The target is a bacterial DRTGG domain-containing protein, and the site poses a problem of mixed chemistry. Its largely helical surface sets methionines and leucines among many acidic side chains and a few arginines. An antibody Fv has to cover the nonpolar parts while finding partners for charges of both signs.

Target sequence: MKIKEIAELVEGEIVGAPCDDSYEVVKAFSSDLMSDVLRFSMDETVLITGLCNNQTMRTAEMADLRVVLIGRDKQPDEEMLELAEDSDITIIKSKYSIFKLSGILYDAGIKPLY

Starting heavy and light chains: VH: QVQLQESGPGLVKPSETLSLTCTVSGGSESIRYRYSGWIRQPPGKGLEWIGSIYSDGSAYYNPSLKSRVTISVDTSKNQFSLKMNSMTAADTAVYYCARRSRRLSKSGKGKRLRRTYYWGQGTLVTVSS VL: QSALTQPPSVSGAPGQRVAISCTGSSANSYDVDYVHWYQQLPRTAPKLLIYGNNRRASGVPDRFSGSQSGTSASLVITGLQPEDEADYFCQSFQAEDFAQVFGTGTKVTVL

Here is the predicted structure of the unmutated complex.
């Protein structure tokens, strides 16, 4: 699933790094525990989280994430957006809760990380 | 070319504090928005991560060293530093600073981005009376 | 705490294939789910070879490859060259405190 397709499904807005039209998302991982994010290969994986702070973006950079889906209508601040752009991380922000975001992507054929 | 250079004393007395600085230079490179850290290697032995820091001062430490290590950053000087208290002979090692690159992209035909990890040349710190 | 175990040494003749294992705790296979590899030539600083299990760093030749399965990660060198004689370290993360952990190191000898 392309990043733009995910954004449409979750009624989200794309911010941060420019969307890579060739990047395919196959899996998703939902967590507000950032230490767990670093325990897994996030290849072809979208991180779904309700945390919208610089720790989220630092964790995403350390995990080599390409796409982060932030729920609950949270707004990345300017420093988060600069970090995302510098790290080539696309952010999708959405109004939906983490459970609804996970459900939408699951129903669309995105697989769980585990 | 991004370059990292360690600076500080090569000899430290037991129980004293080690203080090292890493200066990042080359082109328009800034220490903002990227992981920067310290790693050490006792002579003839393996690598041990000491800790890492982001430009906002958020730091992560090796749990076995955390009680005596402080890492700091000065973005205006493109520098980050290491302080390690209560040095012993077991702390004799080559100390490296290191910095993760952003993803390196090729011209628009490449689908995968690549990375590198910049290392300083290392500085030997000997703990001796 | 948890250490990543590597064989102390491996050897091969020029042109041969060598493999280096990096093994985490058998009770926690996640120790090797996200592995990086470093090469350290004699008397030099380490350099990144492989990140994220299987992605080559900038400037790394195609003869270096990485993989991961179960509780083990592997670095493979095909077409072994004399300049590949070095120490090789794997590195992963532990869940607590975002701690980085290095493997015990493997010396590759080219015969």
């Amino acid at each position: 699933m392309k990043i733009k397709e995910i954004a449409e499904l979750v009624e989200g807005e794309i911010v941060g790094a420019p969307c890579d039209d060739s990047y395919e998302v196959v899996k998703a991982f939902s967590s507000d525990l950032m230490s767990d994010v670093l325990r897994f290969s996030m290849d072809e994986t979208v991180l779904i989280t309700g945390l919208c702070n610089n720790q989220t973006m630092r964790t995403a950079e350390m995990a080599d994430l390409r796409v982060v889906l932030i729920g609950r209508d949270k707004q990345p601040d300017e420093e988060m957006l600069e970090l995302a752009e510098d790290s080539d991380i696309t952010i999708i922000k959405s109004k939906y809760s983490i459970f609804k975001l996970s459900g939408i992507l699951y129903d669309a054929g995105i697989k769980p990380l585990y | 070319q991004v370059q990292l250079q360690e600076s500080g004393p090569g000899l430290v007395k037991p129980s004293e504090t080690l203080s090292l600085t890493c200066t990042v230079s080359g082109g328009s490179e800034s220490i903002r928005y990227r992981y920067s850290g310290w790693i050490r290697q006792p002579p003839g032995k393996g690598l041990e991560w000491i800790g890492s820091i982001y430009s906002d001062g958020s730091a992560y430490y090796n749990p076995s060293l955390k009680s005596r290590v402080t890492i700091s950053v000065d973005t205006s000087k493109n520098q980050f530093s290491l302080k390690m208290n209560s040095m012993t002979a077991a702390d004799t090692a080559v100390y490296y600073c290191a910095r993760r690159s952003r993803r390196l992209s090729k011209s628009g035909k490449g689908k995968r981005l690549r990375r590198t990890y910049y290392w300083g040349q290392g500085t030997l710190v000997t703990v001796s009376s | 705490q948890s250490a990543l175990t590597q064989p102390p040494s491996v050897s091969g003749a020029p042109g041969q294939r060598v493999a280096i294992s990096c093994t985490g705790s058998s009770a926690n296979s996640y120790d090797v789910d996200y592995v990086h590899w470093y090469q350290q030539l004699p008397r030099t600083a380490p350099k990144l070879l492989i990140y994220g299990n299987n992605r080559r760093a900038s400037g790394v030749p195609d003869r270096f490859s990485g993989s991961q399965s179960g509780t083990s990660a592997s670095l493979v060198i095909t077409g072994l060259q004399p300049e590949d004689e070095a120490d090789y370290f794997c590195q992963s993360f532990q869940a607590e405190d975002f701690a980085q952990v290095f493997g015990t190191g493997t010396k590759v000898t080219v015969l």

Numbering runs sequentially along each chain, without a standard antibody scheme. All structures and changes in binding described here are computed, not measured.

## Design 1

With heavy-chain Y60H + light-chain Y34F, predicted binding is weaker, and the starting sequence remains the working design. Y60, in CDR-H2, only grazes the target. Y34, in CDR-L1, lies against target F40, S41 and A63 and hydrogen-bonds to D64 and the A63 backbone. Phenylalanine lacks the hydroxyl for such bonds, but the variant has no reliable pose, and neither mutation can be blamed alone.

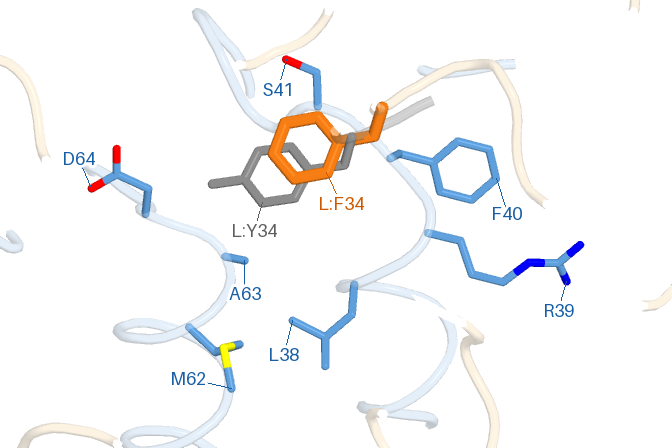
Light-chain Y34F near target F40, S41, A63 and D64, with the old side chain gray, the new one orange and target residues blue. Here and below, any dashes link polar atoms that lie close in one sampled model; the text follows the consensus of the predictions, so the two can differ.

## Design 2

Heavy-chain R115K is computed to be unfavorable and is dropped. This CDR-H3 arginine forms salt bridges with both target E61 and D64. Lysine keeps the charge but may span two carboxylates less easily than a broad guanidinium group does. Its placement here is uncertain.

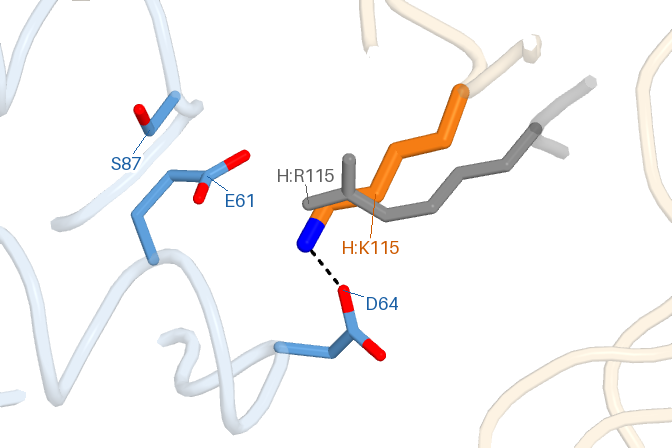
Heavy-chain R115K beside target E61 and D64.

## Design 3

The predicted effect of heavy-chain Y54F + light-chain Y30V is negative, so neither is kept. Y54, in CDR-H2, rests on target R58, and Y30, in CDR-L1, on target R39 and F40. The pair removes a hydroxyl at one site and a whole ring at the other. Without a dependable pose, the cause stays open.

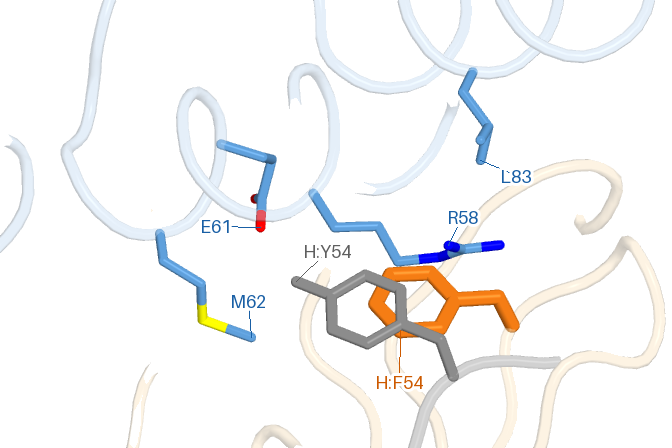
Heavy-chain Y54F among target R58, E61, M62 and L83.

## Design 4

On introducing light-chain D33V, the modelled interface improves, and this becomes the working design. The CDR-L1 aspartate only brushes target R39, F40 and S41, forming no salt bridge. Valine settles against R39, suggesting that nonpolar contact serves better here than an unpaired charge. Light-chain R55 also gains a salt bridge to target D64, while light-chain Y34 and Y51 lose some packing.

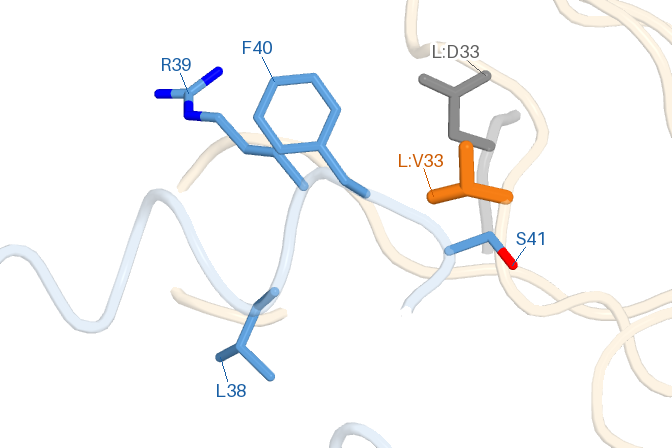
Light-chain D33V next to target R39, F40 and S41.

## Design 5

Heavy-chain Y33G makes predicted binding much stronger and is carried forward. The CDR-H1 tyrosine looks useful, hydrogen-bonding to target E82 and lying across E82, L83 and D86. Glycine gives that up and hydrogen-bonds through its backbone to target S87.

The neighbors rearrange. Heavy-chain R32 gains a salt bridge to target D86 as heavy-chain R34 loses one, and heavy-chain Y35 reaches the backbone of target R58. Removing the ring plausibly lets the loop sit closer, so a side chain with many contacts can still be in the way.

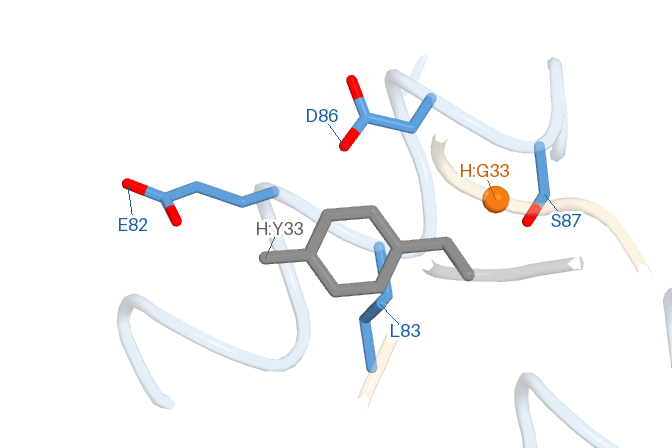
Heavy-chain Y33G facing target E82, L83, D86 and S87.

## Design 6

Heavy-chain D56F + light-chain F93Y is predicted to be very harmful, and the working design stands. D56, in CDR-H2, forms a salt bridge with target R58, which phenylalanine cannot do. F93, in CDR-L3, touches target M62, where an added hydroxyl may fit poorly. Either could matter, and the variant cannot be placed with confidence.

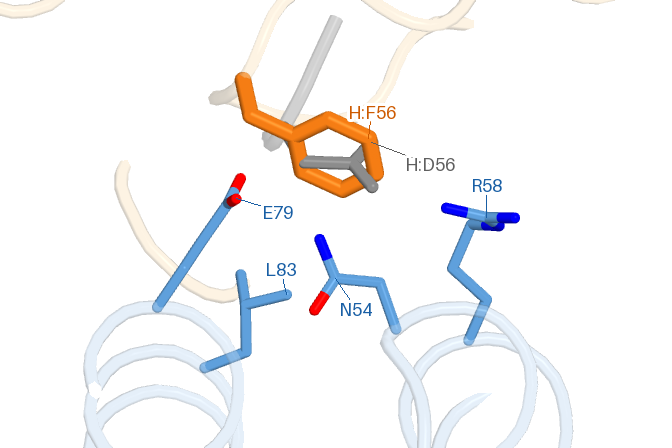
Heavy-chain D56F, laid onto the earlier design's pose, near target N54, R58, E79 and L83.

## Design 7

With light-chain Y34N + light-chain A95V, the modelled interface improves greatly, and both mutations join the working design. Asparagine gives up the tyrosine's hydrogen bonds to target A63 and D64, instead bonding to the L38 backbone and touching F40. Those tyrosine bonds are therefore dispensable in this setting.

In CDR-L3, alanine reaches only target L38, whereas the larger valine covers S35, L38 and R39. Salt bridges also form from light-chain E96 to target R39 and from heavy-chain R103 to target D64. The credit belongs to the pair.

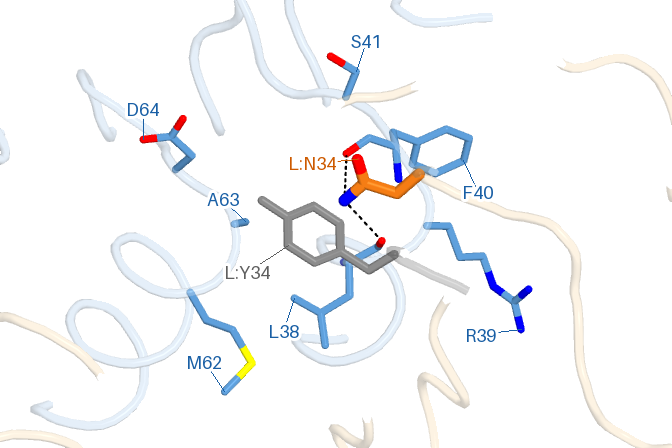
Light-chain Y34N amid target L38, F40, A63 and D64.

## Design 8

Predicted binding is much weaker for heavy-chain R32N + heavy-chain G33D, which is discarded. R32 pairs with target E82 and D86, and G33 bonds to target S87. The mutations remove a positive charge and add a negative one beside acidic residues. Repulsion or crowding is a reasonable guess, though no trustworthy pose supports it.

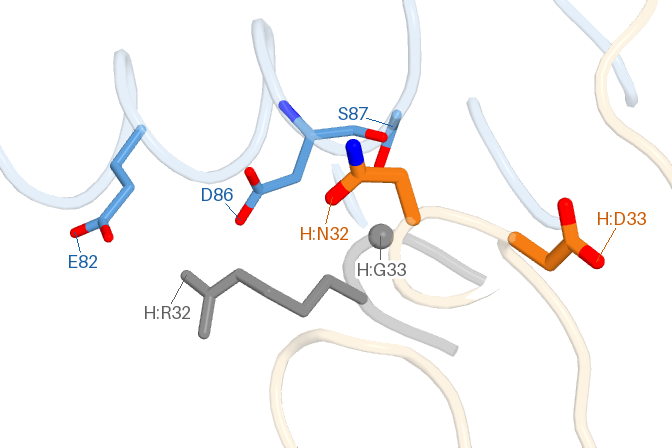
Heavy-chain R32N + G33D, laid onto the earlier design's pose, by target E82, D86 and S87.

## Design 9

Heavy-chain R34Y is computed to be strongly unfavorable and is set aside. The CDR-H1 arginine forms salt bridges with target E61 and D88 and bonds to the D86 backbone. Tyrosine makes no lasting contact, the pose shifts, and heavy-chain G33 loses its bond to target S87. The bulky ring may not fit this close-lying loop.

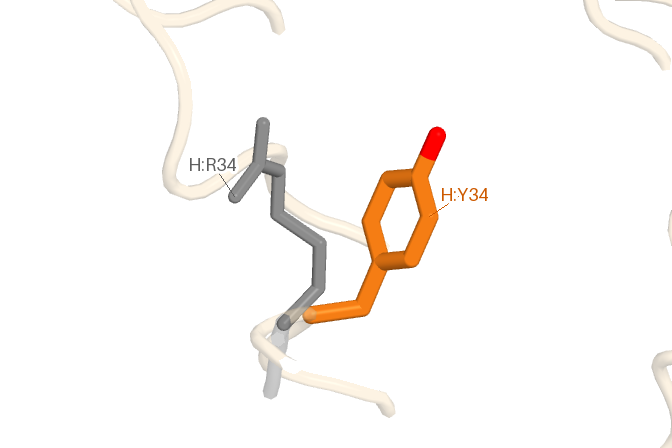
Heavy-chain R34Y, with the old binder laid onto the new pose and no target residue close enough to be drawn.

## Design 10

Heavy-chain S58F has a positive predicted effect and enters the working design. Both serine and phenylalanine at this CDR-H2 position contact target R58, but a ring probably covers more of the arginine and could offer a cation–π interaction. Heavy-chain Y54 also gains contact with target M57.

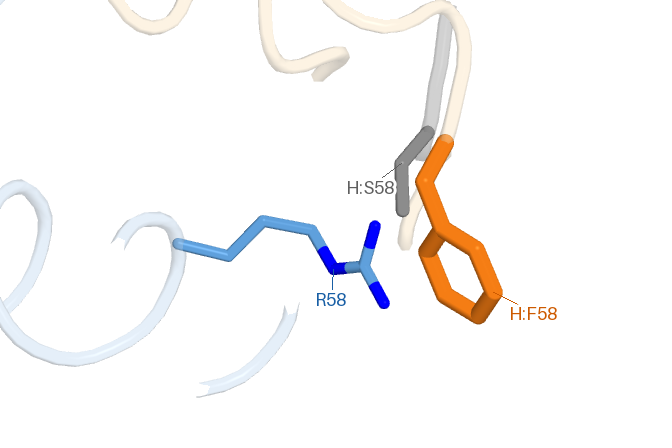
Heavy-chain S58F against target R58.

## Design 11

Under heavy-chain Y60E + light-chain F98S, the modelled interface deteriorates, and the pair is not retained. Y60 now rests on target M62, while F98, in CDR-L3, covers target M34, S35, L38 and M62. Neither polar replacement holds a steady contact. Uncovering this nonpolar patch is the likely cost, although the two shares cannot be separated.

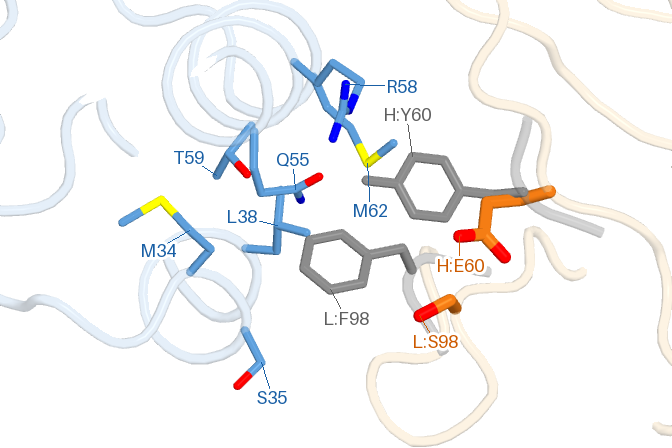
Light-chain F98S + heavy-chain Y60E around target M34, L38, R58 and M62.

## Design 12

Heavy-chain Y54S leaves predicted binding far weaker, so tyrosine stays. By now its ring nestles among target M57, R58, E61 and L83, and the residue hydrogen-bonds to S87. Serine scarcely reaches R58, and heavy-chain R34 and R100 lose their salt bridges to target E61. New salt bridges elsewhere apparently cannot make up for the vacated space.

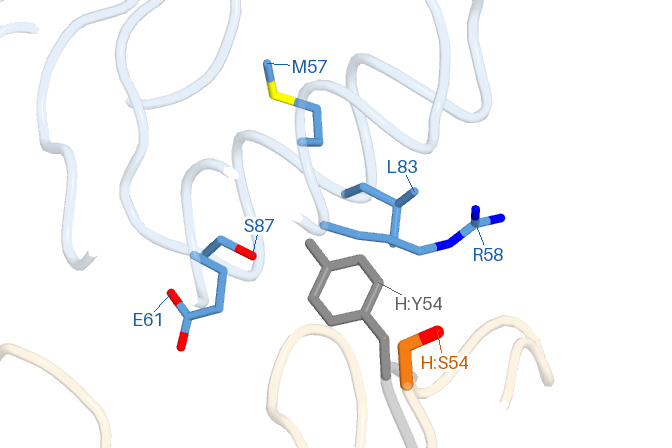
Heavy-chain Y54S among target M57, R58, E61, L83 and S87.

## Design 13

Heavy-chain Y35I is predicted to be harmful and is left out. This CDR-H1 tyrosine spans target R58, E61 and M62 and bonds to the R58 backbone. Isoleucine engages only E61, through packing and a backbone hydrogen bond. The position seems to need tyrosine's reach and polar tip, which hydrophobic bulk alone does not supply.

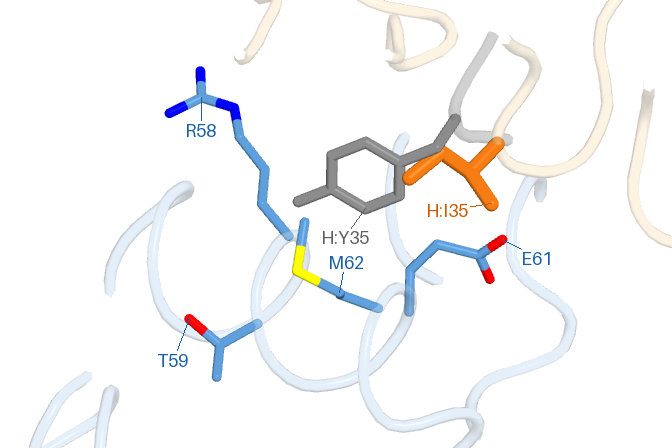
Heavy-chain Y35I beside target R58, E61 and M62.

## Design 14

For heavy-chain R34P, predicted binding is essentially unchanged, and the working design keeps arginine. Proline trades the salt bridge to target E61 and the bond to the D86 backbone for packing against E61, D86 and S87. Heavy-chain Y54 and S55 gain hydrogen bonds, while heavy-chain G33 and Y35 lose theirs. Since a compact, uncharged residue is tolerated, the tyrosine in design 9 probably suffers from shape more than from lost charge.

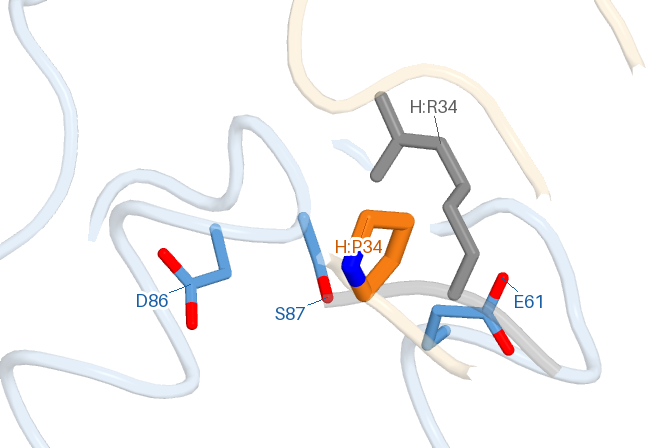
Heavy-chain R34P near target E61, D86 and S87.

## Design 15

Heavy-chain S55N + heavy-chain R115K is predicted to be harmless but offers no gain, and is not adopted. Serine and asparagine at position 55 in CDR-H2 both merely skim the target near L83. Lysine keeps the salt bridge to target D64 and loses the one to E61, while heavy-chain Y54 gains a hydrogen bond to E61. The contrast with design 2 suggests that the cost of lysine depends on the surrounding residues.

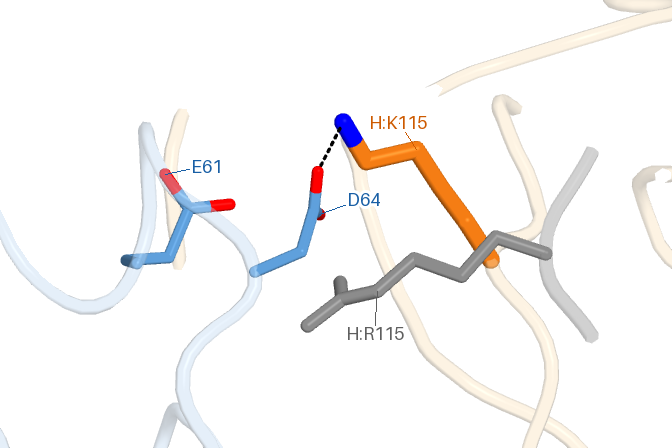
Heavy-chain R115K next to target E61 and D64.

## What the predictions favor

The best overall is design 10, which carries heavy-chain Y33G + S58F and light-chain D33V + Y34N + A95V. Its interface is modelled with confidence, and its predicted binding is much stronger than at the start.

Final sequence: VH: QVQLQESGPGLVKPSETLSLTCTVSGGSESIRGRYSGWIRQPPGKGLEWIGSIYSDGFAYYNPSLKSRVTISVDTSKNQFSLKMNSMTAADTAVYYCARRSRRLSKSGKGKRLRRTYYWGQGTLVTVSS VL: QSALTQPPSVSGAPGQRVAISCTGSSANSYDVVNVHWYQQLPRTAPKLLIYGNNRRASGVPDRFSGSQSGTSASLVITGLQPEDEADYFCQSFQVEDFAQVFGTGTKVTVL

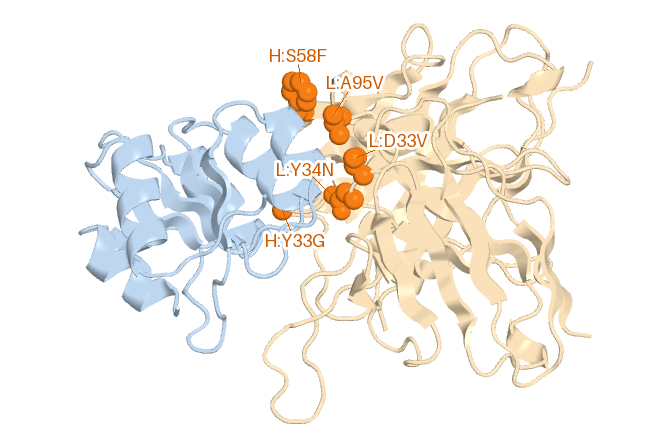
The final complex, with the target pale blue, the binder pale orange and side chains that differ from the start shown as orange spheres.

The predictions favor an aromatic center. Heavy-chain Y35, Y54 and F58 surround target R58, with heavy-chain D56 supplying a countercharge. Heavy-chain Y60 and light-chain F93 and F98 cover target M62, with F98 extending to M34 and L38. Valines at light-chain 33 and 95 suit the surface around target R39, the latter tested only together with light-chain N34.

The acidic residues are met by heavy-chain arginines: R32 at target D86, R100 and R115 at E61, and R103 and R115 at D64. Heavy-chain 33 does best as glycine among the residues tried, and heavy-chain 34 accepts arginine or proline.

The clearest things to avoid are tyrosine at heavy-chain 33 or 34 and the loss of the ring at heavy-chain 35 or 54. Paired mutations also caution against making CDR-H1 more acidic, removing the charge at heavy-chain 56, or stripping aromatic cover from the target's methionine patch.